User: The target is a glutaredoxin domain-containing protein from Actinomycetes: MSNVTIYATDWCPYCKALLRGLEGQEFDLIDVDQDEEAGEWVKSVNNGNRVVPTVLFSDGTHATNPPAAEVIAKLEALA
The starting antibody Fv is: VH: QVKLVQSGAEVKKPGASVKVSCKASGYNFGYESIAWVRQAPGQGLEWIGEIALFFGRTNYAQKFQGRATMTADTSTSTVYMELSSLRSEDTAVYYCARVKLDGYKMDVWGQGTTVTVSS VL: DIQMTQSPSSLSASVGDRVTITCQASQDITGGLNWYQQKPGKAPKLLIYYASRLQSGVPSRFSGSGSGTDYTFTISSLQPEDIATYYCQQDYGILLTFGGGTKVEIK

Modelled complex:
């Protein structure tokens, strides 16, 4: 289990950019197009909008379309 | 070791189909993607498409829509690329390559499969 | 489709020369650009990914730079074993595309 879950799709350039920036980091990945509950959660934290990428950290906090540097900094704080 | 091993050379007549295999080993097959790239004699690299295994989706260059079909067999860690309605201009070396989700790089390539289309 | 314009199509240089190859994308690709080397009869080999990251095991004389639409690949000191064709490739979009290639020869 990792300290971060990335909610994404393969058609999203911002998702690809985030995943590129997270090279070498441990993360879990969820395809919101294949997981209805994940899609509903993403909407619940984005004012009803299905926004990707959305990131969930192990401490229960989340971020919408964060830069990879922000995710990495958070992961370091959670270590 | 991450390794991609392709099926052997094929000689086909115009109008036939060819199915090339790419057997993967040494990594989580269902997680990373497999792309197919071809190279006609004396020409550059041409991306045909990919099978994005984690996402359960195939993506094809417009030129190959309707002619190329990519499938996977997870029990044998093998991807197949079938190209139908072959023409002489489909004569090429066909490569498979692993596409990493983190970094989106084609870091491991198969050895290539020569497909010759001639009457 | 995102078009990649690679130049030059070929070049000749002496051993020890600095070699520069460029790729221009038809739209901003935010650094989603890779560089490959291909020697005759061989599969392509990844050298540079994400515009500037050196793949493990690749000599440090190879480098990449650029952002937006304009990207550059450099061989700081050309060696005899660097005779090959070099390709850029964007991975920003769902549909990946290659540049036309640059054949590098020794004078």
């Amino acid at each position: 289990m990792s300290n971060v879950t990335i909610y994404a799709t393969d058609w999203c350039p911002y998702c690809k950019a985030l995943l590129r920036g997270l090279e070498g980091q441990e993360f879990d990945l969820i395809d919101v197009d294949q997981d209805e509950e994940a899609g509903e959660w993403v909407k619940s934290v984005n004012n009803g909008n299905r926004v990707v990428p959305t990131v969930l950290f192990s401490d229960g906090t989340h971020a919408t379309n964060p830069p990879a540097a922000e995710v990495i900094a958070k992961l370091e704080a959670l270590a | 070791q991450v390794k991609l091993v392709q099926s052997g050379a094929e000689v086909k007549k115009p109008g036939a189909s060819v199915k090339v295999s790419c057997k993967a080993s040494g990594y989580n097959f269902g997680y990373e993607s497999i792309a197919w790239v071809r190279q006609a004699p004396g020409q550059g690299l041409e991306w045909i498409g990919e099978i994005a295994l984690f996402f359960g989706r195939t993506n094809y260059a417009q030129k190959f829509q309707g002619r190329a079909t990519m499938t996977a067999d997870t029990s044998t860690s093998t991807v197949y690329m079938e190209l139908s309605s072959l023409r002489s201009e489909d004569t090429a070396v066909y490569y498979c390559a692993r596409v990493k989700l983190d970094g989106y790089k084609m870091d491991v390539w198969g050895q290539g499969t020569t497909v010759t289309v001639s009457s | 489709d995102i078009q990649m314009t690679q130049s030059p199509s070929s070049l000749s240089a002496s051993v020890g020369d600095r070699v520069t190859i460029t790729c221009q994308a038809s739209q901003d690709i935010t650094g989603g650009l890779n560089w490959y080397q291909q020697k005759p009869g061989k599969a392509p080999k990844l050298l540079i990914y994400y515009a500037s990251r050196l793949q493990s095991g690749v000599p440090s004389r190879f480098s990449g730079s650029g952002s937006g639409t304009d990207y550059t690949f450099t061989i700081s000191s050309l060696q005899p074993e660097d005779i090959a064709t070099y390709y850029c490739q964007q991975d920003y979009g769902i549909l990946l595309t290659f540049g036309g290639g640059t054949k590098v020869e020794i004078k």
Where do they meet?

Model: The site spans a target helical stretch from Pro13 to Leu22, the loops flanking it, and the strand from Leu29 to Asp31. H: and L: mark the antibody's heavy and light chains, each numbered sequentially; unprefixed residues are the target's. All structures and outcomes here are computed predictions, with no binding measured.

User: How does H:Leu101 to Arg with H:Lys105 to Arg look for binding?

Model: Poor; predicted binding deteriorates. In the parent, H:Leu101 grazes Leu19 and Leu29, and H:Lys105 forms a salt bridge with Glu23. The mutant has no reliable pose, so its contacts cannot single out either replacement.

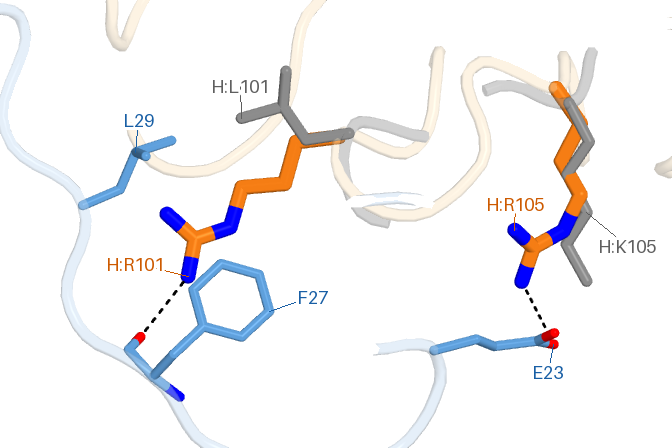
H:Leu101 to Arg and H:Lys105 to Arg near Glu23, Phe27 and Leu29, with old side chains gray, new ones orange and target residues blue. Dashes in these pictures mark polar contacts in a single prediction; the text counts only contacts that most of the models share.

User: Is binding preserved, improved or reduced following H:Phe55 to Val?

Model: Sharply reduced, the model predicts. H:Phe55 rests against Thr9, Asp10 and Asp31, with a backbone hydrogen bond to Gln34. The mutant cannot be placed confidently; valine is probably too short to cover that surface.

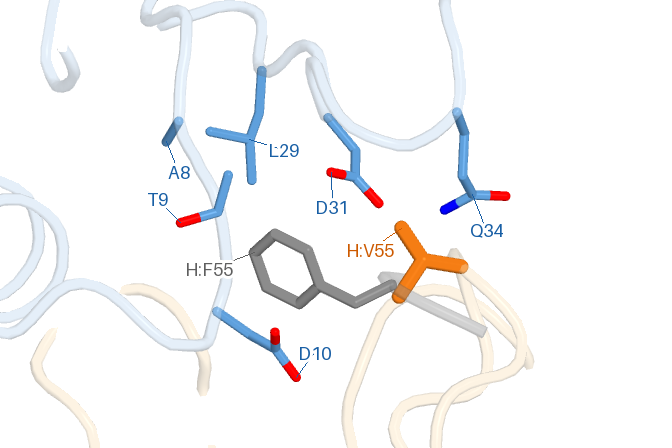
H:Phe55 to Val, overlaid on the parent's pose, near Thr9, Asp10 and Asp31.

User: What is the net effect of H:Leu101 to Phe?

Model: A large predicted loss, with no dependable pose. Leucine only brushes Leu19 and Leu29, but light contact need not mean room for a rigid ring.

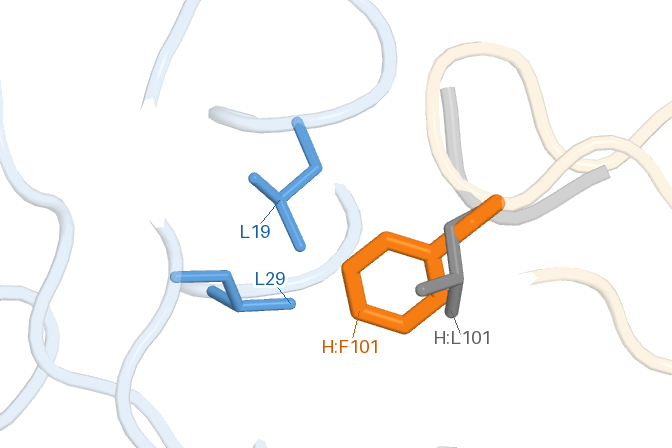
H:Leu101 to Phe beside Leu19 and Leu29.

User: What's the binding outcome of L:Asp91 to Lys?

Model: A steep predicted reduction. L:Asp91 forms a salt bridge with Arg20 and backbone hydrogen bonds to Lys16 and Arg20. The mutant's pose is uncertain, but lysine would presumably be repelled by both positive side chains.

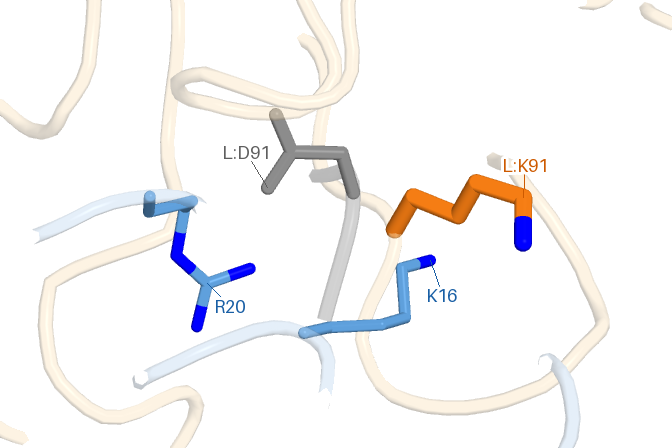
L:Asp91 to Lys, overlaid on the parent's pose, near Lys16 and Arg20.

User: Would H:Leu101 to Arg alone beat the parent?

Model: Probably not; it is predicted to fall far short, without a settled pose. Both arginine and phenylalanine fare badly, suggesting that this spot beside Leu19 and Leu29 has little room for anything larger than leucine.

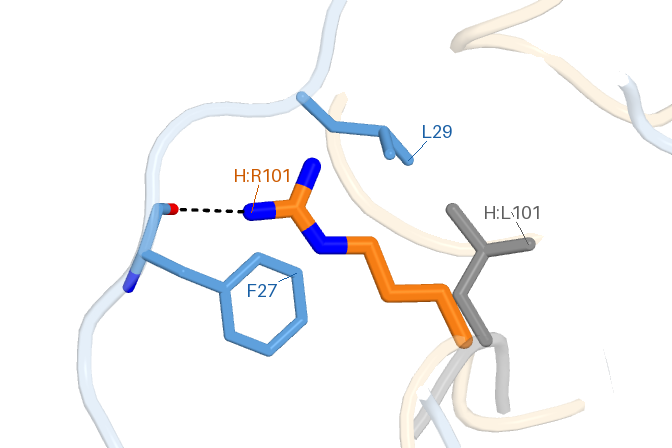
H:Leu101 to Arg near Phe27 and Leu29.

User: Does combining H:Asp102 to Asn, H:Tyr104 to Arg and L:Arg53 to Ile cost us anything?

Model: Yes, much of the predicted binding. In the parent, H:Asp102 contacts Glu23, Gly24 and Phe27, H:Tyr104 lies against Lys16, Leu19 and Arg20, and L:Arg53 pairs with Glu23. No credible pose emerges. Adding positive charge near Lys16 and removing a salt bridge are plausible causes, though neither is isolated.

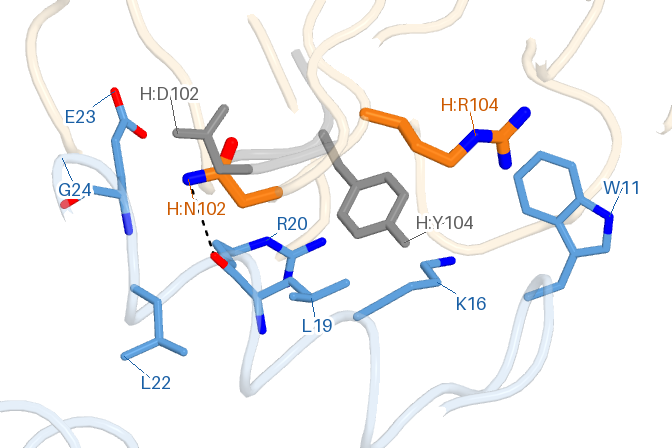
H:Asp102 to Asn and H:Tyr104 to Arg near Lys16, Leu19, Arg20 and Glu23.

User: How does H:Gly56 to Arg with L:Ile94 to Thr look?

Model: Promising: predicted binding improves, and this becomes the parent. Glycine scarcely reaches Gln34, whereas the long H:Arg56 lies against it and makes a hydrogen bond. L:Thr94 contacts Trp11 as isoleucine does. The new bond may explain the gain, but the replacements come together.

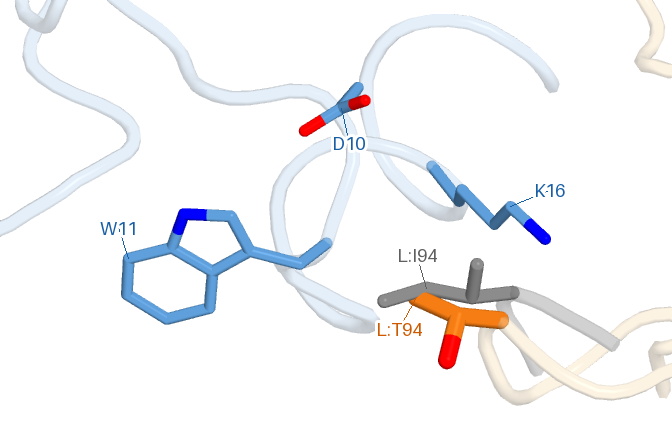
L:Ile94 to Thr near Asp10, Trp11 and Lys16.

User: Is binding preserved, improved or reduced following H:Tyr104 to Phe with L:Tyr92 to Met?

Model: Preserved, by prediction, so the parent stays. H:Phe104 keeps the contacts with Lys16 and Leu19 and adds Arg20, suggesting the hydroxyl is dispensable. L:Met92 trades tyrosine's packing against Pro13 for glancing contacts with Pro13, Lys16 and Arg20. The effects could offset each other.

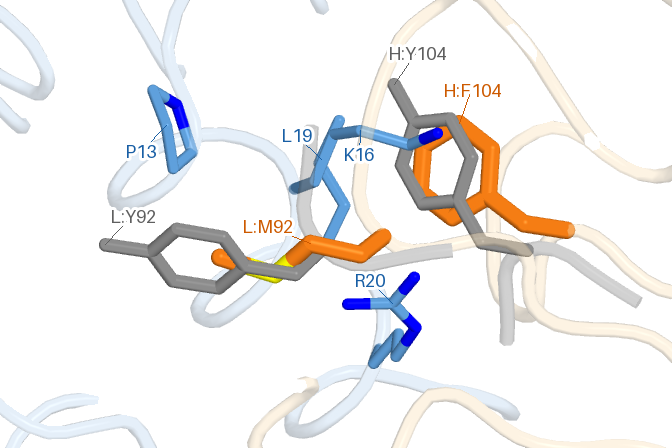
H:Tyr104 to Phe and L:Tyr92 to Met near Pro13, Lys16, Leu19 and Arg20.

User: What is the net effect of H:Val99 to Ile, H:Asp102 to Asn and L:Tyr92 to Trp?

Model: A predicted gain, and all three carry forward. H:Asn102 gives up contact with Glu23, keeps Phe27, and hydrogen bonds to the backbone of Gln25 as well as Gly24. A neutral amide may suit this acidic neighborhood. The broader L:Trp92 ring covers Tyr14 in addition to Pro13. Neither residue at H:99 steadily touches the target, and H:Tyr104 loses Leu19. Credit cannot be divided.

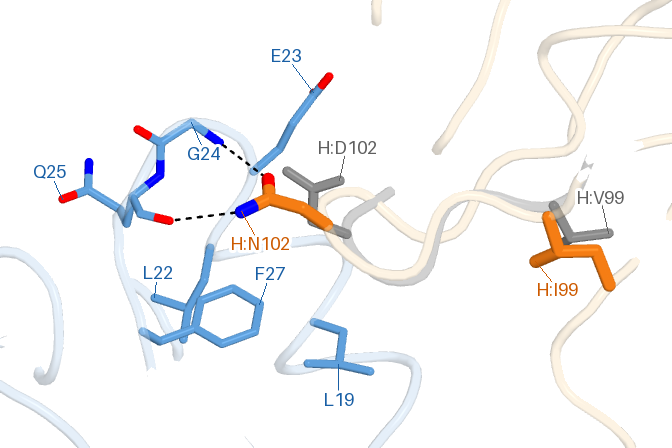
H:Asp102 to Asn and H:Val99 to Ile near Glu23, Gly24, Gln25 and Phe27.

User: What's the outcome of H:Lys105 to Arg, L:Thr30 to Asp and L:Leu95 to Pro?

Model: A predicted reduction. H:Arg105 keeps the Glu23 salt bridge, L:Asp30 gains only a faint contact with Arg20, and L:95 stays off the target. L:Gly93 loses its backbone hydrogen bond to Lys16, perhaps because proline reshapes the loop.

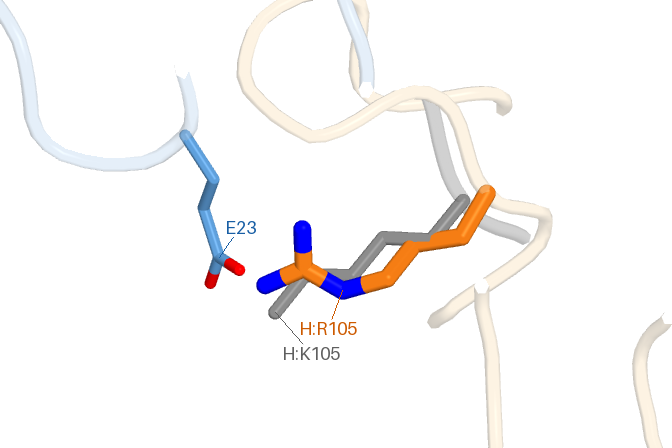
H:Lys105 to Arg beside Glu23.

User: Would H:Lys100 to Val, H:Lys105 to Arg and L:Thr30 to Asp beat the parent?

Model: Probably not; the mutant is predicted to fall short. The Glu23 salt bridge persists, and neither other position has a lasting target contact before or after, so the contacts leave the loss unexplained. Two replacements recur from the previous mutant, making them suspects.

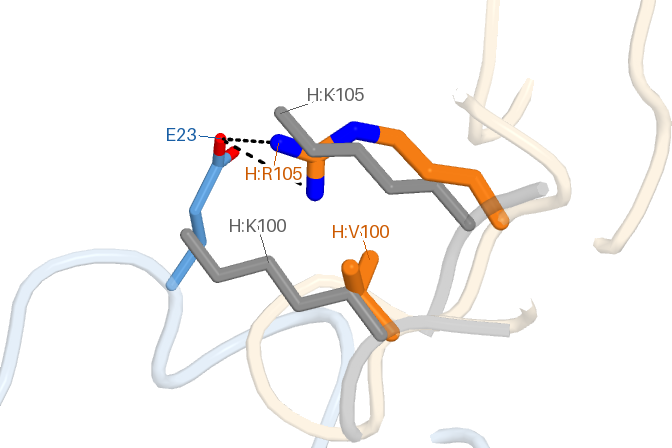
H:Lys105 to Arg and H:Lys100 to Val, with Glu23.

User: Does H:Ile34 to Val cost us anything?

Model: No cost; predicted binding holds, and the parent stays. Neither side chain makes steady contact with the target. The salt bridge between L:Arg53 and Glu23 disappears without an evident penalty.

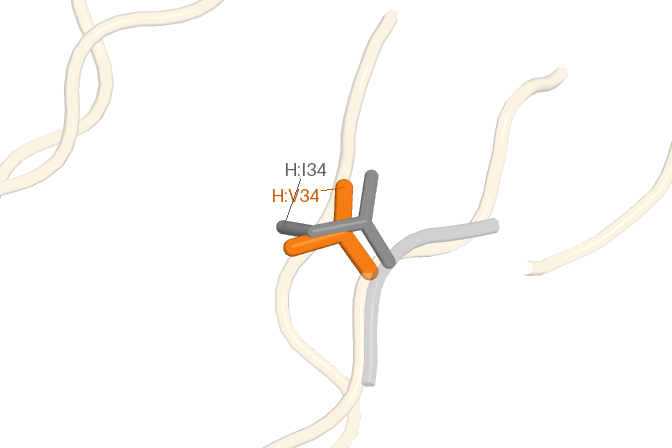
H:Ile34 to Val, with no target residue close enough to draw.

User: How does L:Tyr49 to Ile look?

Model: Very promising: predicted binding improves greatly, making this the parent. At this framework position, isoleucine loses tyrosine's hydrogen bond to Glu23 but still presses against it. H:Lys105 and L:Arg53 now pack against Glu23 too, and L:Gln55 hydrogen bonds to it, while H:Tyr104 loses Arg20. The smaller side chain probably lets these neighbors close around the glutamate.

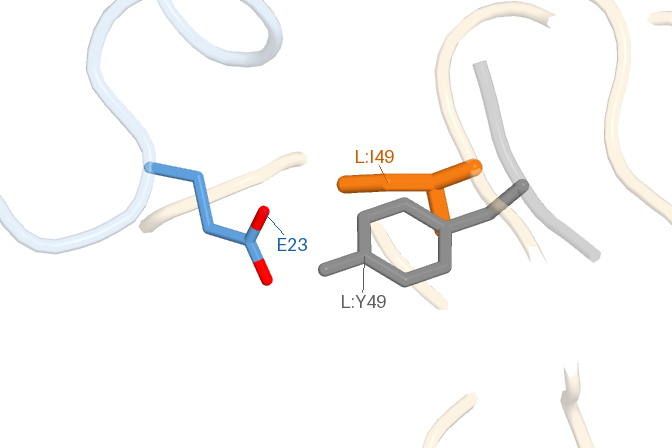
L:Tyr49 to Ile beside Glu23.

User: Is binding preserved, improved or reduced following H:Phe54 to Tyr with L:Gly32 to Arg?

Model: Heavily reduced in the prediction, with no trustworthy pose. H:Phe54 lies along Leu29, Ile30 and Asp31, where a hydroxyl might not fit. L:Gly32 skims Arg20, where arginine could bring crowding and repulsion. Either could be responsible.

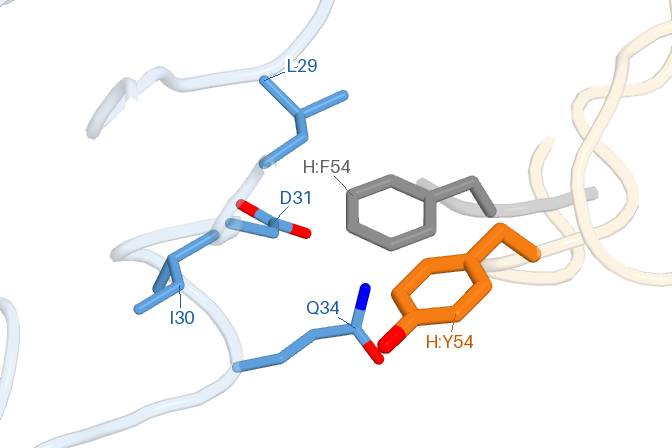
H:Phe54 to Tyr, overlaid on the parent's pose, near Leu29, Ile30 and Asp31.

User: What is the net effect of H:Gly103 to Pro, L:Asp91 to Leu and L:Thr94 to Leu?

Model: A large predicted loss, and the pose is unresolved. H:Gly103 makes a backbone-to-backbone hydrogen bond with Leu19, which proline, lacking an amide hydrogen, could disrupt. L:Leu91 cannot keep the Arg20 salt bridge. L:Thr94 only grazes Trp11 and Lys16, so it seems the least likely cause.

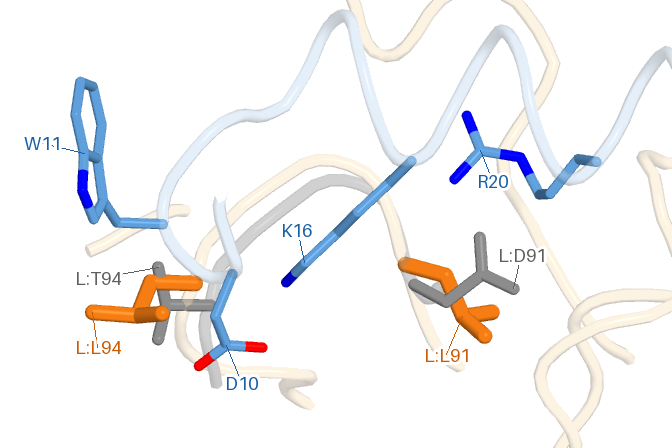
L:Asp91 to Leu and L:Thr94 to Leu near Trp11, Lys16 and Arg20.

User: What's the outcome of L:Tyr50 to Trp, L:Arg53 to Asp and L:Thr94 to His?

Model: A severe predicted reduction. L:Trp50 retains Arg20 and Gly21, and L:His94 sits more firmly against Trp11. But L:Asp53 loses arginine's salt bridge and packing with Glu23 and its hydrogen bond to the Arg20 backbone. Elsewhere, L:Gln55 releases Glu23, and H:Phe55 and L:Asp91 lose packing against Leu29 and Arg20, respectively. Charge reversal beside Glu23 is the likeliest explanation, though it is not isolated.

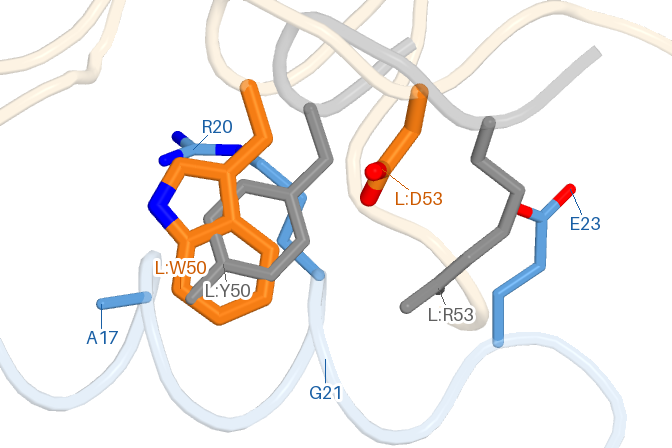
L:Tyr50 to Trp and L:Arg53 to Asp near Arg20, Gly21 and Glu23.

User: Which design is best overall?

Model: The one carrying H:Arg56, H:Ile99, H:Asn102, L:Ile49, L:Trp92 and L:Thr94. It has a confident modelled interface and is predicted to bind far better than the start.
Its sequence is: VH: QVKLVQSGAEVKKPGASVKVSCKASGYNFGYESIAWVRQAPGQGLEWIGEIALFFRRTNYAQKFQGRATMTADTSTSTVYMELSSLRSEDTAVYYCARIKLNGYKMDVWGQGTTVTVSS VL: DIQMTQSPSSLSASVGDRVTITCQASQDITGGLNWYQQKPGKAPKLLIIYASRLQSGVPSRFSGSGSGTDYTFTISSLQPEDIATYYCQQDWGTLLTFGGGTKVEIK

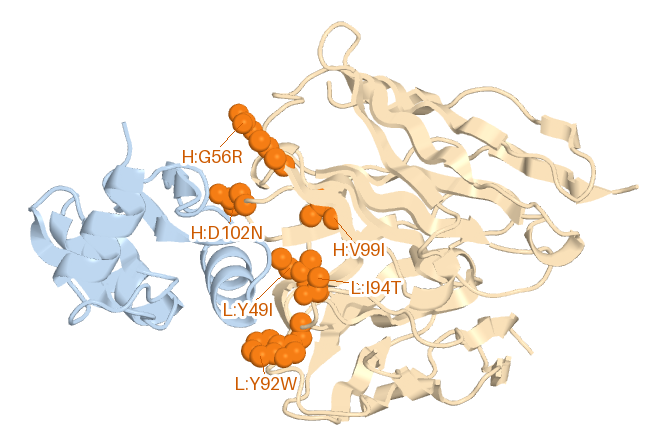
The final complex, with target pale blue, binder pale orange and side chains that differ from the start as orange spheres.

User: What does this target want from a binder?

Model: The predictions favor complementary charges: L:Asp91 at Arg20, H:Arg57 at Asp10, and H:Lys105 and L:Arg53 around Glu23, with a compact L:Ile49 and polar L:Gln55 alongside. They favor aromatic rings at H:54 and H:55 over the strand region, H:104 against Lys16, L:50 against Arg20, and L:92 over Pro13 and Tyr14. Hydrogen bonds from H:Arg56 to Gln34, H:Asn102 to the Gly24 and Gln25 backbone, and H:Gly103 to Leu19 complete the favored interface.

They disfavor enlarging H:Leu101, shrinking H:Phe55 and reversing the charge at L:91. Less certainly, since these replacements appear only in combinations, they argue against an acid at L:53, proline at H:103 or L:95, and extra positive charge facing Lys16 and Arg20.